Student: The site on this peptidase inhibitor I78 family protein from Burkholderia ubonensis mixes greasy side chains with charged ones and exposed loop backbone. How does a binder cover the first without burying the others unpaired?

The target sequence is: MLKFLTPLILAAASTLAHAQPTEAAALPTLDQCTSFSQTLLNAPYGDDIAAKAKEHKLTVRVVSRDKQRFPVTMDYRTDRVNLHIKDGRVDKALCG

The starting minibinder, 68 residues long, is: GPHFFYYFYEEPSLARLRRFLRRVVRIARREGRAQAIAMLEERADQLARQYGDPEKVRLVRRYIRELQ

The predicted pose of the binder on its target:
Amino acid sequence: MLKFLTPLILAAASTLAHAQPTEAAALPTLDQCTSFSQTLLNAPYGDDIAAKAKEHKLTVRVVSRDKQRFPVTMDYRTDRVNLHIKDGRVDKALCG
Amino acid sequence: GPHFFYYFYEEPSLARLRRFLRRVVRIARREGRAQAIAMLEERADQLARQYGDPEKVRLVRRYIRELQ
């Protein structure tokens, strides 16, 4: 007659700690960059744009502001948003 | 490395432009042509407005047609 049935299972209650974003991950694809860049359209340009991009593993660079064009490198990156600013807002956002 | 990093206050050479264009096409074939075409239109505008170089503008526009 076998009577012993139950293994002792230690249930650890996990206390949810405050989660913080991590920056360790694979680099975004061009599609991910493009999807993010569309969220920037018509947003006021300010210090938070670079911070939002960084949360997505992206960089930004301003290539024009109103009628002024800035010198930029002639390279093509899948993780960089090129911003055109007009009247203080993001007028165009293209990844490359 | 510095071979892929262009410090541009200067107009790109034709050779550098061709390398850039080949990379854009290679990536566009994998990941989507619409964004690549939009970027190349902006680069054509840059070449026309800042340097006035019709040969390089024609080259960029040829690559746009290839992607369309």

Tutor: We can compare each mutant with the template, meaning the best design so far. Every structure and binding effect we discuss is computed rather than measured. At the start, the binder's second helix lies against a loop carrying target M74, D75 and Y76, while its third helix reaches strands carrying target H84, K92 and L94. I always label target residues as such; the rest are the binder's.

Student: How does F20H rate: helpful, harmful or neutral?

Tutor: Harmful, by prediction. F20, in helix 2, rests against target M74, D75 and Y76, and with histidine no reliable complex emerges. A smaller, more polar ring probably covers that patch poorly.

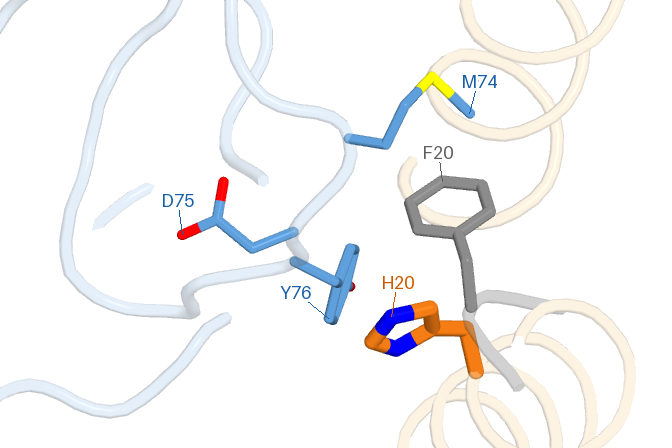
F20H beside target M74, D75 and Y76, with the old side chain gray, the new one orange and the target residues blue. Throughout, dashed lines are the polar contacts of just the one model drawn; the description keeps to bonds found in a majority of the models.

Student: Does E42R weaken binding?

Tutor: Yes, it is predicted to. E42, in helix 3, touches target H84 and forms a salt bridge with target K92. The mutant cannot be placed with confidence, plausibly because arginine turns that attraction into repulsion.

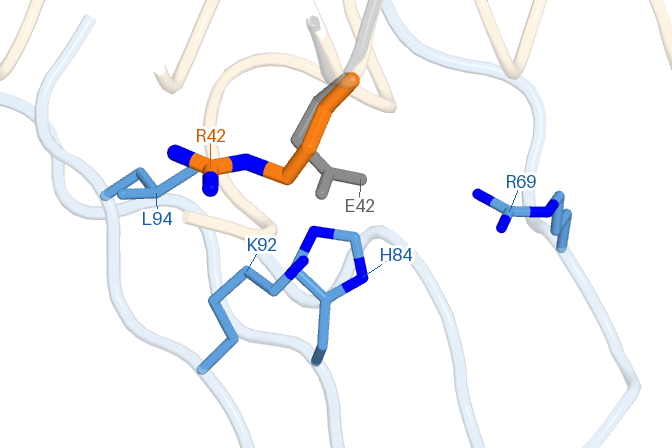
E42R laid onto the template's pose, near target R69, H84, K92 and L94.

Student: Does A38E/E42P/R43M reduce the binder's affinity for the target?

Tutor: Yes, computed affinity decreases. In the template's helix 3, A38 touches target L94, E42 pairs with target K92, and R43 hydrogen-bonds to the backbone of target D75. The mutant has no dependable pose. Proline could disrupt the helix as well as remove a charge, but these mutations cannot be judged separately here.

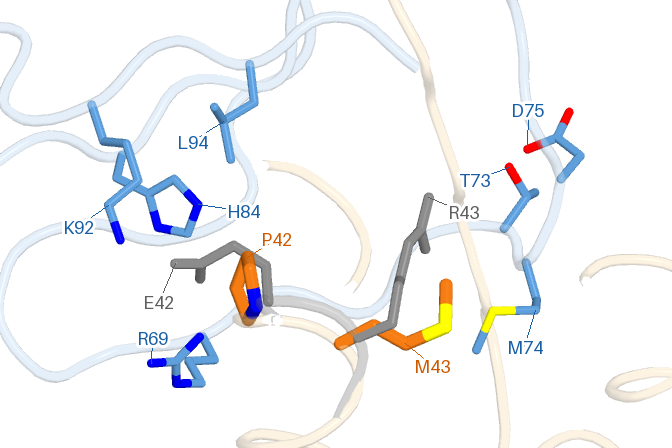
R43M and E42P laid onto the template's pose, with target residues including M74, D75, H84 and K92.

Student: How would you rate F5T/F20V/A38K?

Tutor: It hurts predicted binding. F5, in helix 1, has no stable partner, whereas F20 covers the loop around target M74 and A38 meets target L94. The new placement is uncertain. Valine may be too small, and lysine may repel target K92, though neither is tested alone.

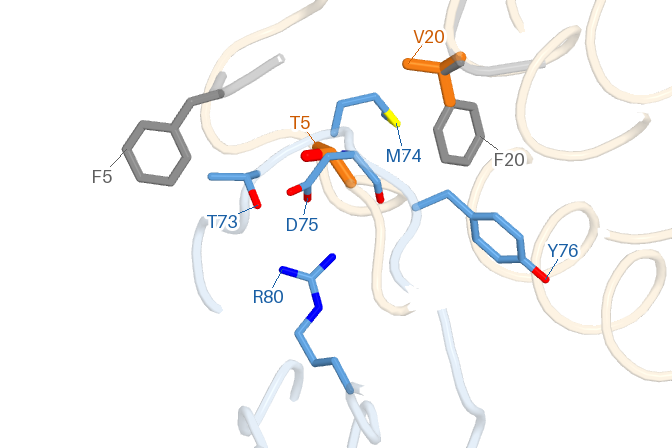
F20V and F5T laid onto the template's pose, near target T73, M74, D75, Y76 and R80.

Student: Does A38E by itself weaken binding?

Tutor: No, it greatly strengthens it in the model. Glutamate keeps alanine's contact with target L94 and adds a salt bridge to target K92, so it seems to suit a spot where a greasy surface adjoins a positive charge. The binder shifts: Y6 reaches target P71, Q35 meets target T34, and E31 bonds backbone to backbone with target D31, while M39 leaves target N82 and L94. This mutant becomes the template.

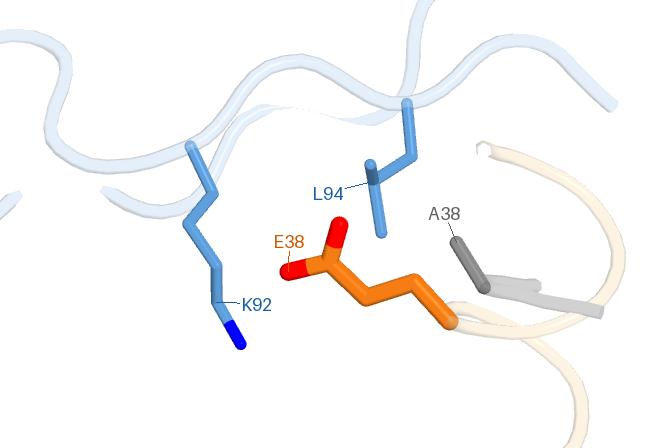
A38E beside target K92 and L94.

Student: Does F8S reduce affinity?

Tutor: Yes, predicted affinity falls sharply. F8, in helix 1, only grazes target P71, and serine has no lasting contact. The binder moves, gaining some hydrogen bonds but losing others, including those from Q35 to the backbone of target C95 and from E42 to target H84. So faint an initial contact does not explain so large an effect.

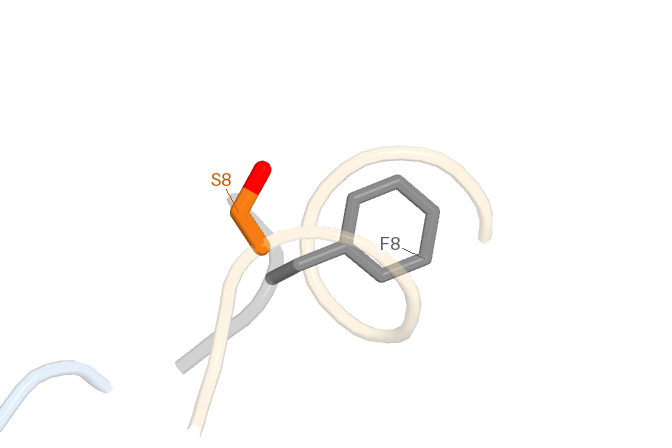
F8S with the template laid onto the new pose and no target residue close enough to draw.

Student: Does E31N help, hurt or make no difference?

Tutor: It is predicted to hurt. E31, in helix 2, lies against target T29 and L30 and hydrogen-bonds to the backbone of target L30 and D31. Asparagine, shorter and uncharged, merely brushes that segment, and I27 loses target L30 and T78. Reach may matter at this edge.

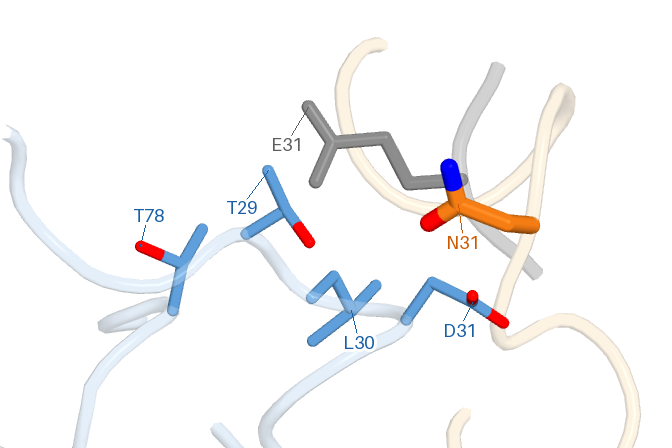
E31N beside target T29, L30, D31 and T78.

Student: Does H3N/Y9A/E38A weaken binding?

Tutor: Yes, severely, according to the prediction. H3 has no regular partner, but the loop residue Y9 covers target P71, V72 and T73, and E38 pairs with target K92. The two alanines remove a ring and a charge, and no convincing complex remains. Either loss could contribute.

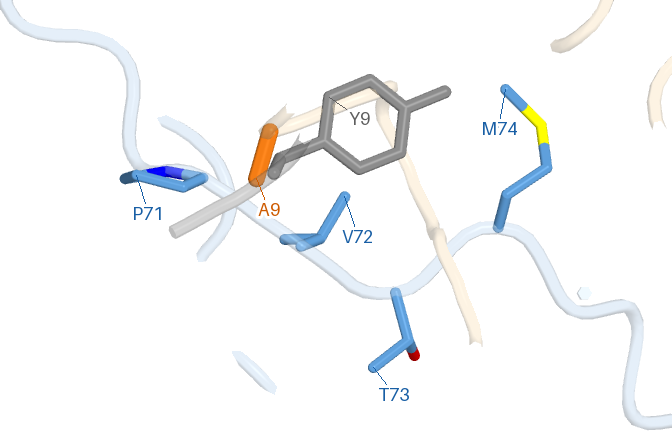
Y9A laid onto the template's pose, near target P71, V72, T73 and M74.

Student: Does H3N alone reduce affinity?

Tutor: No, computed affinity seems steady. Neither residue at this helix 1 position holds a contact with the target, which points to Y9A, E38A or both in the previous mutant. The template keeps H3.

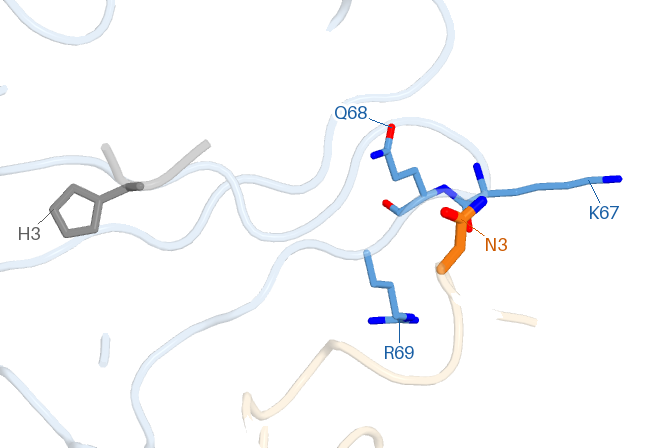
H3N with the template laid onto the new pose, near target K67, Q68 and R69.

Student: How does Y9F rate?

Tutor: It hurts badly in the model. Only a hydroxyl goes, yet the ring no longer stays on target P71, V72 and T73. Y6 also leaves target P71, and R23 stops resting on target Y76. The hydroxyl may help position the binder's loop, although the contacts do not show how.

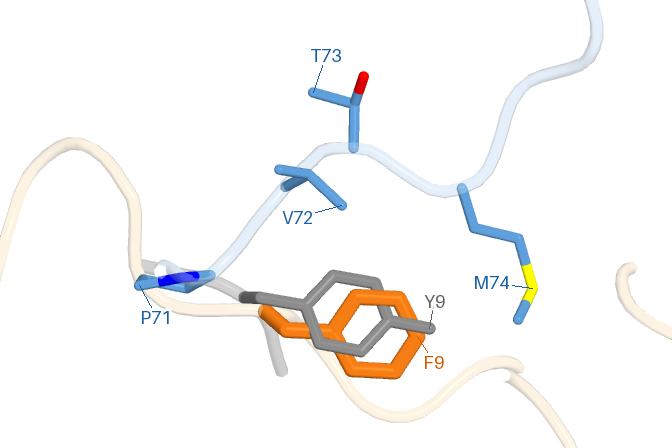
Y9F beside target P71, V72, T73 and M74.

Student: Does Q35G weaken binding?

Tutor: Yes, predicted binding is much weaker. Q35, in helix 3, hydrogen-bonds to target T34 and S37 and to the backbone of target A93 and C95, while leaning on target L94. Glycine scarcely reaches target T34, and the binder shifts, detaching R23 from target Y76. Losing that polar network may be the cost, or glycine may loosen the helix here.

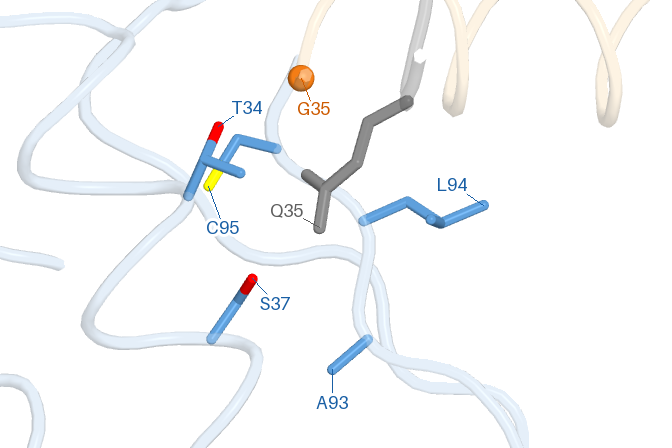
Q35G beside target T34, S37, A93, L94 and C95.

Student: Does E38D lower affinity?

Tutor: Yes, modelled affinity drops steeply. Aspartate still touches target L94 but loses the salt bridge to target K92, and a new contact between R49 and target R69 does not compensate. The charge is unchanged, so glutamate's extra methylene apparently supplies the reach.

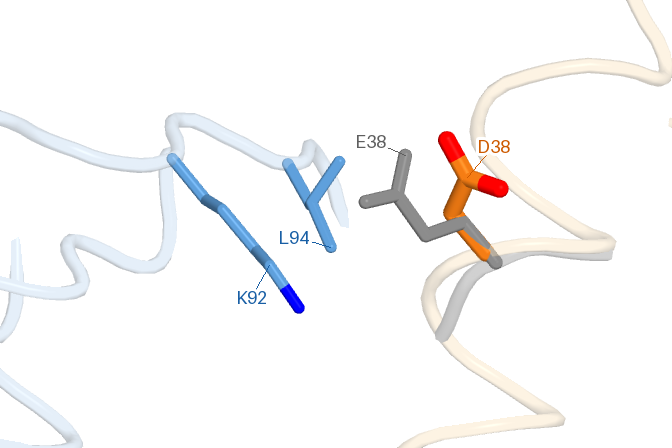
E38D beside target K92 and L94.

Student: Is Q46G helpful, harmful or neutral?

Tutor: Helpful, by prediction. Neither residue at this helix 3 position has a steady target contact, so the effect looks indirect. F5 now meets target R69, F8 meets target M74, and Y7 bonds backbone to backbone with target V72, while a few contacts lapse, including Y6 with target P71. Removing the side chain perhaps lets helix 1 settle differently. The template now carries A38E/Q46G.

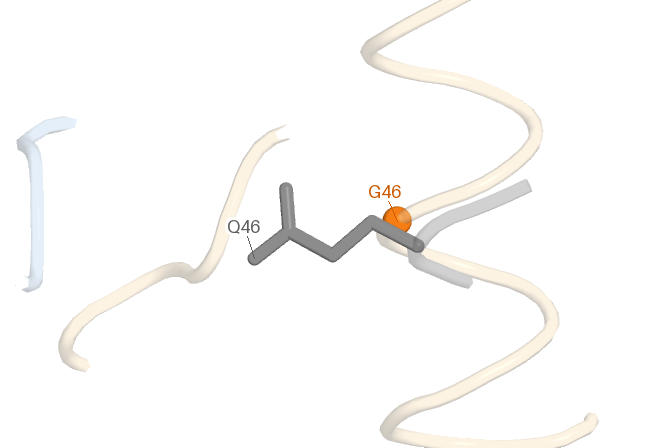
Q46G, with no target residue close enough to draw.

Student: Does F5A/L17H/R43A weaken binding?

Tutor: Yes, the computed loss is large. A5 gives up target R69 and only skims target T73, while H17 keeps leucine's contact with target M74. A43 escapes the like charges of target R61 and R80 but loses the bond to the backbone of target D75. The binder shifts, and its backbone pairing with target V72 passes from Y7 and Y9 to F8. No single mutation can be blamed.

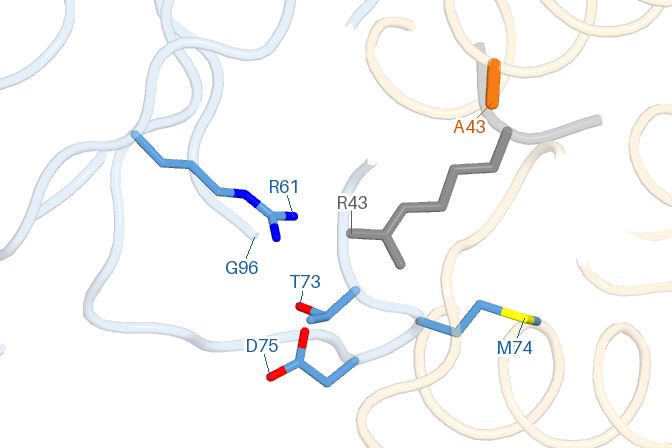
R43A beside target R61, T73, M74, D75 and G96.

Student: Does F4W/F20N/I27Q reduce affinity?

Tutor: Yes, expected affinity decreases greatly. In the template, F4 rests on target H84 and K92, F20 on target M74, D75 and Y76, and I27 on target L30, Y76 and T78. The mutant has no trustworthy pose. Making helix 2's greasy face polar is a likely cause, consistent with F20H, though the bulkier tryptophan could also interfere.

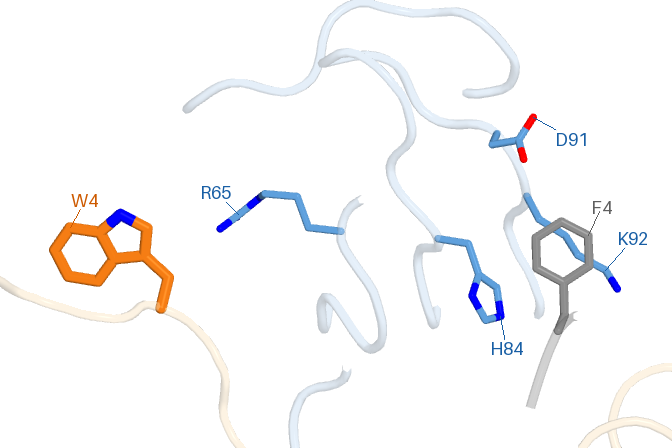
F4W laid onto the template's pose, near target R65, H84, D91 and K92.

Student: How would you rate Y9F/R23M/E38D?

Tutor: Very harmful to predicted binding. The template's Y9 lies along target P71 to T73, R23 bonds to the backbone of target Y76, and E38 pairs with target K92. The mutant's placement is unresolved. Y9F and E38D each hurt the earlier template, and methionine lacks arginine's side-chain hydrogen-bond donors.

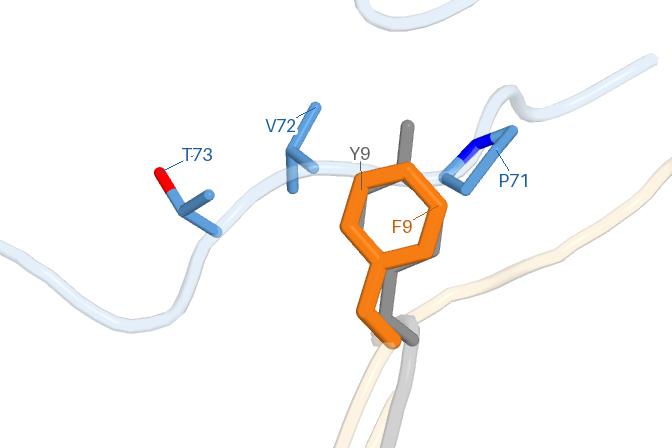
Y9F beside target P71, V72 and T73.

Student: Does F8S weaken binding on this template?

Tutor: Yes, by a wide margin in the model. Here F8 sits against target V72 and M74, whereas serine only brushes target P71 and T73. Y7 and Y9 lose their backbone bonds to target V72, suggesting that the ring steadies this stretch. A new salt bridge from E42 to target R69 is not enough.

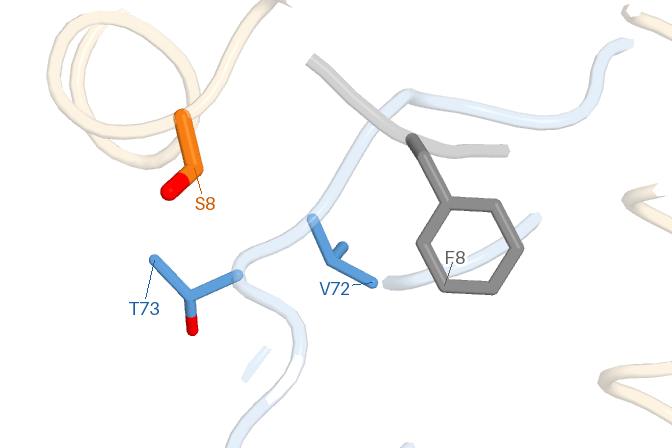
F8S beside target V72 and T73.

Student: Does F8S/Q35A/E42D reduce affinity?

Tutor: No, predicted affinity increases. S8 has no stable contact, and A35 trades glutamine's hydrogen bonds for contact with target L30. In the shifted pose, D42 keeps glutamate's bonds to target H84 and K92, touches target L94, and adds a salt bridge and a backbone hydrogen bond with target R69. D45 and Q50 also engage target R69, while the backbone bonds to target V72 disappear.

The new polar network may offset those losses, but no mutant isolates E42D or Q35A. All three mutations enter the template, even though F8S alone hurts.

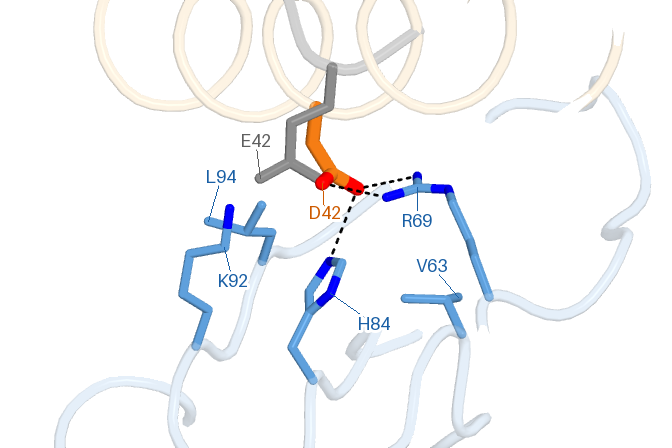
E42D beside target V63, R69, H84, K92 and L94.

Student: Does Y6L/I27L/R43Y help, hurt or change nothing?

Tutor: It hurts greatly, by prediction. Y6 has no steady partner, and L6 only skims target V72 and T73. L27 keeps target Y76 but loses target T78. Y43 touches target M74 in place of arginine's bonds to the backbone of target D75 and G96. The binder moves, and F20's contact and R23's hydrogen bond with target Y76 both go. Those lost anchors may explain the result, but each mutation's share is unknown.

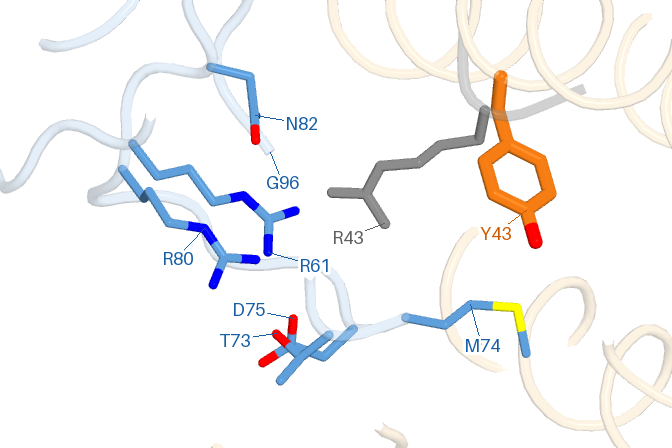
R43Y among target residues including R61, M74, D75, R80 and G96.

Student: Which design ranks best overall?

Tutor: The one carrying F8S/Q35A/A38E/E42D/Q46G, which is predicted to bind far better than the start and has a confidently modelled interface.

Its sequence is: GPHFFYYSYEEPSLARLRRFLRRVVRIARREGRAAAIEMLEDRADGLARQYGDPEKVRLVRRYIRELQ

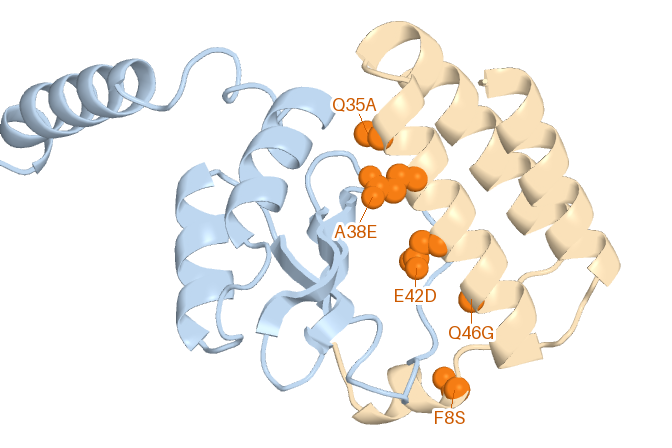
The whole final complex, with the target pale blue, the binder pale orange and the side chains that differ from the start as orange spheres.

Student: So what does this target want from a binder?

Tutor: The predictions favor a hydrophobic face over target M74 and Y76, built around F20 with L17, V24, I27 and M39. Around it, they favor tyrosine at position 9 against target P71 and V72, and the long polar side chains of R23, E31 and R43 reaching target backbone, although the arginines are only mutated in combinations.

On helix 3 they favor acids facing target R69 and K92: E38, D42 and D45. Glutamate is preferred at 38, though in the final pose it rests on target L94 while D42 pairs with target K92. Glycine is favored over glutamine at 46, and S8 and A35 are supported only together with D42.

They argue against small or polar residues at 20, arginine at 42, shortening E31 or E38, glycine at 35, and removing the hydroxyl of Y9.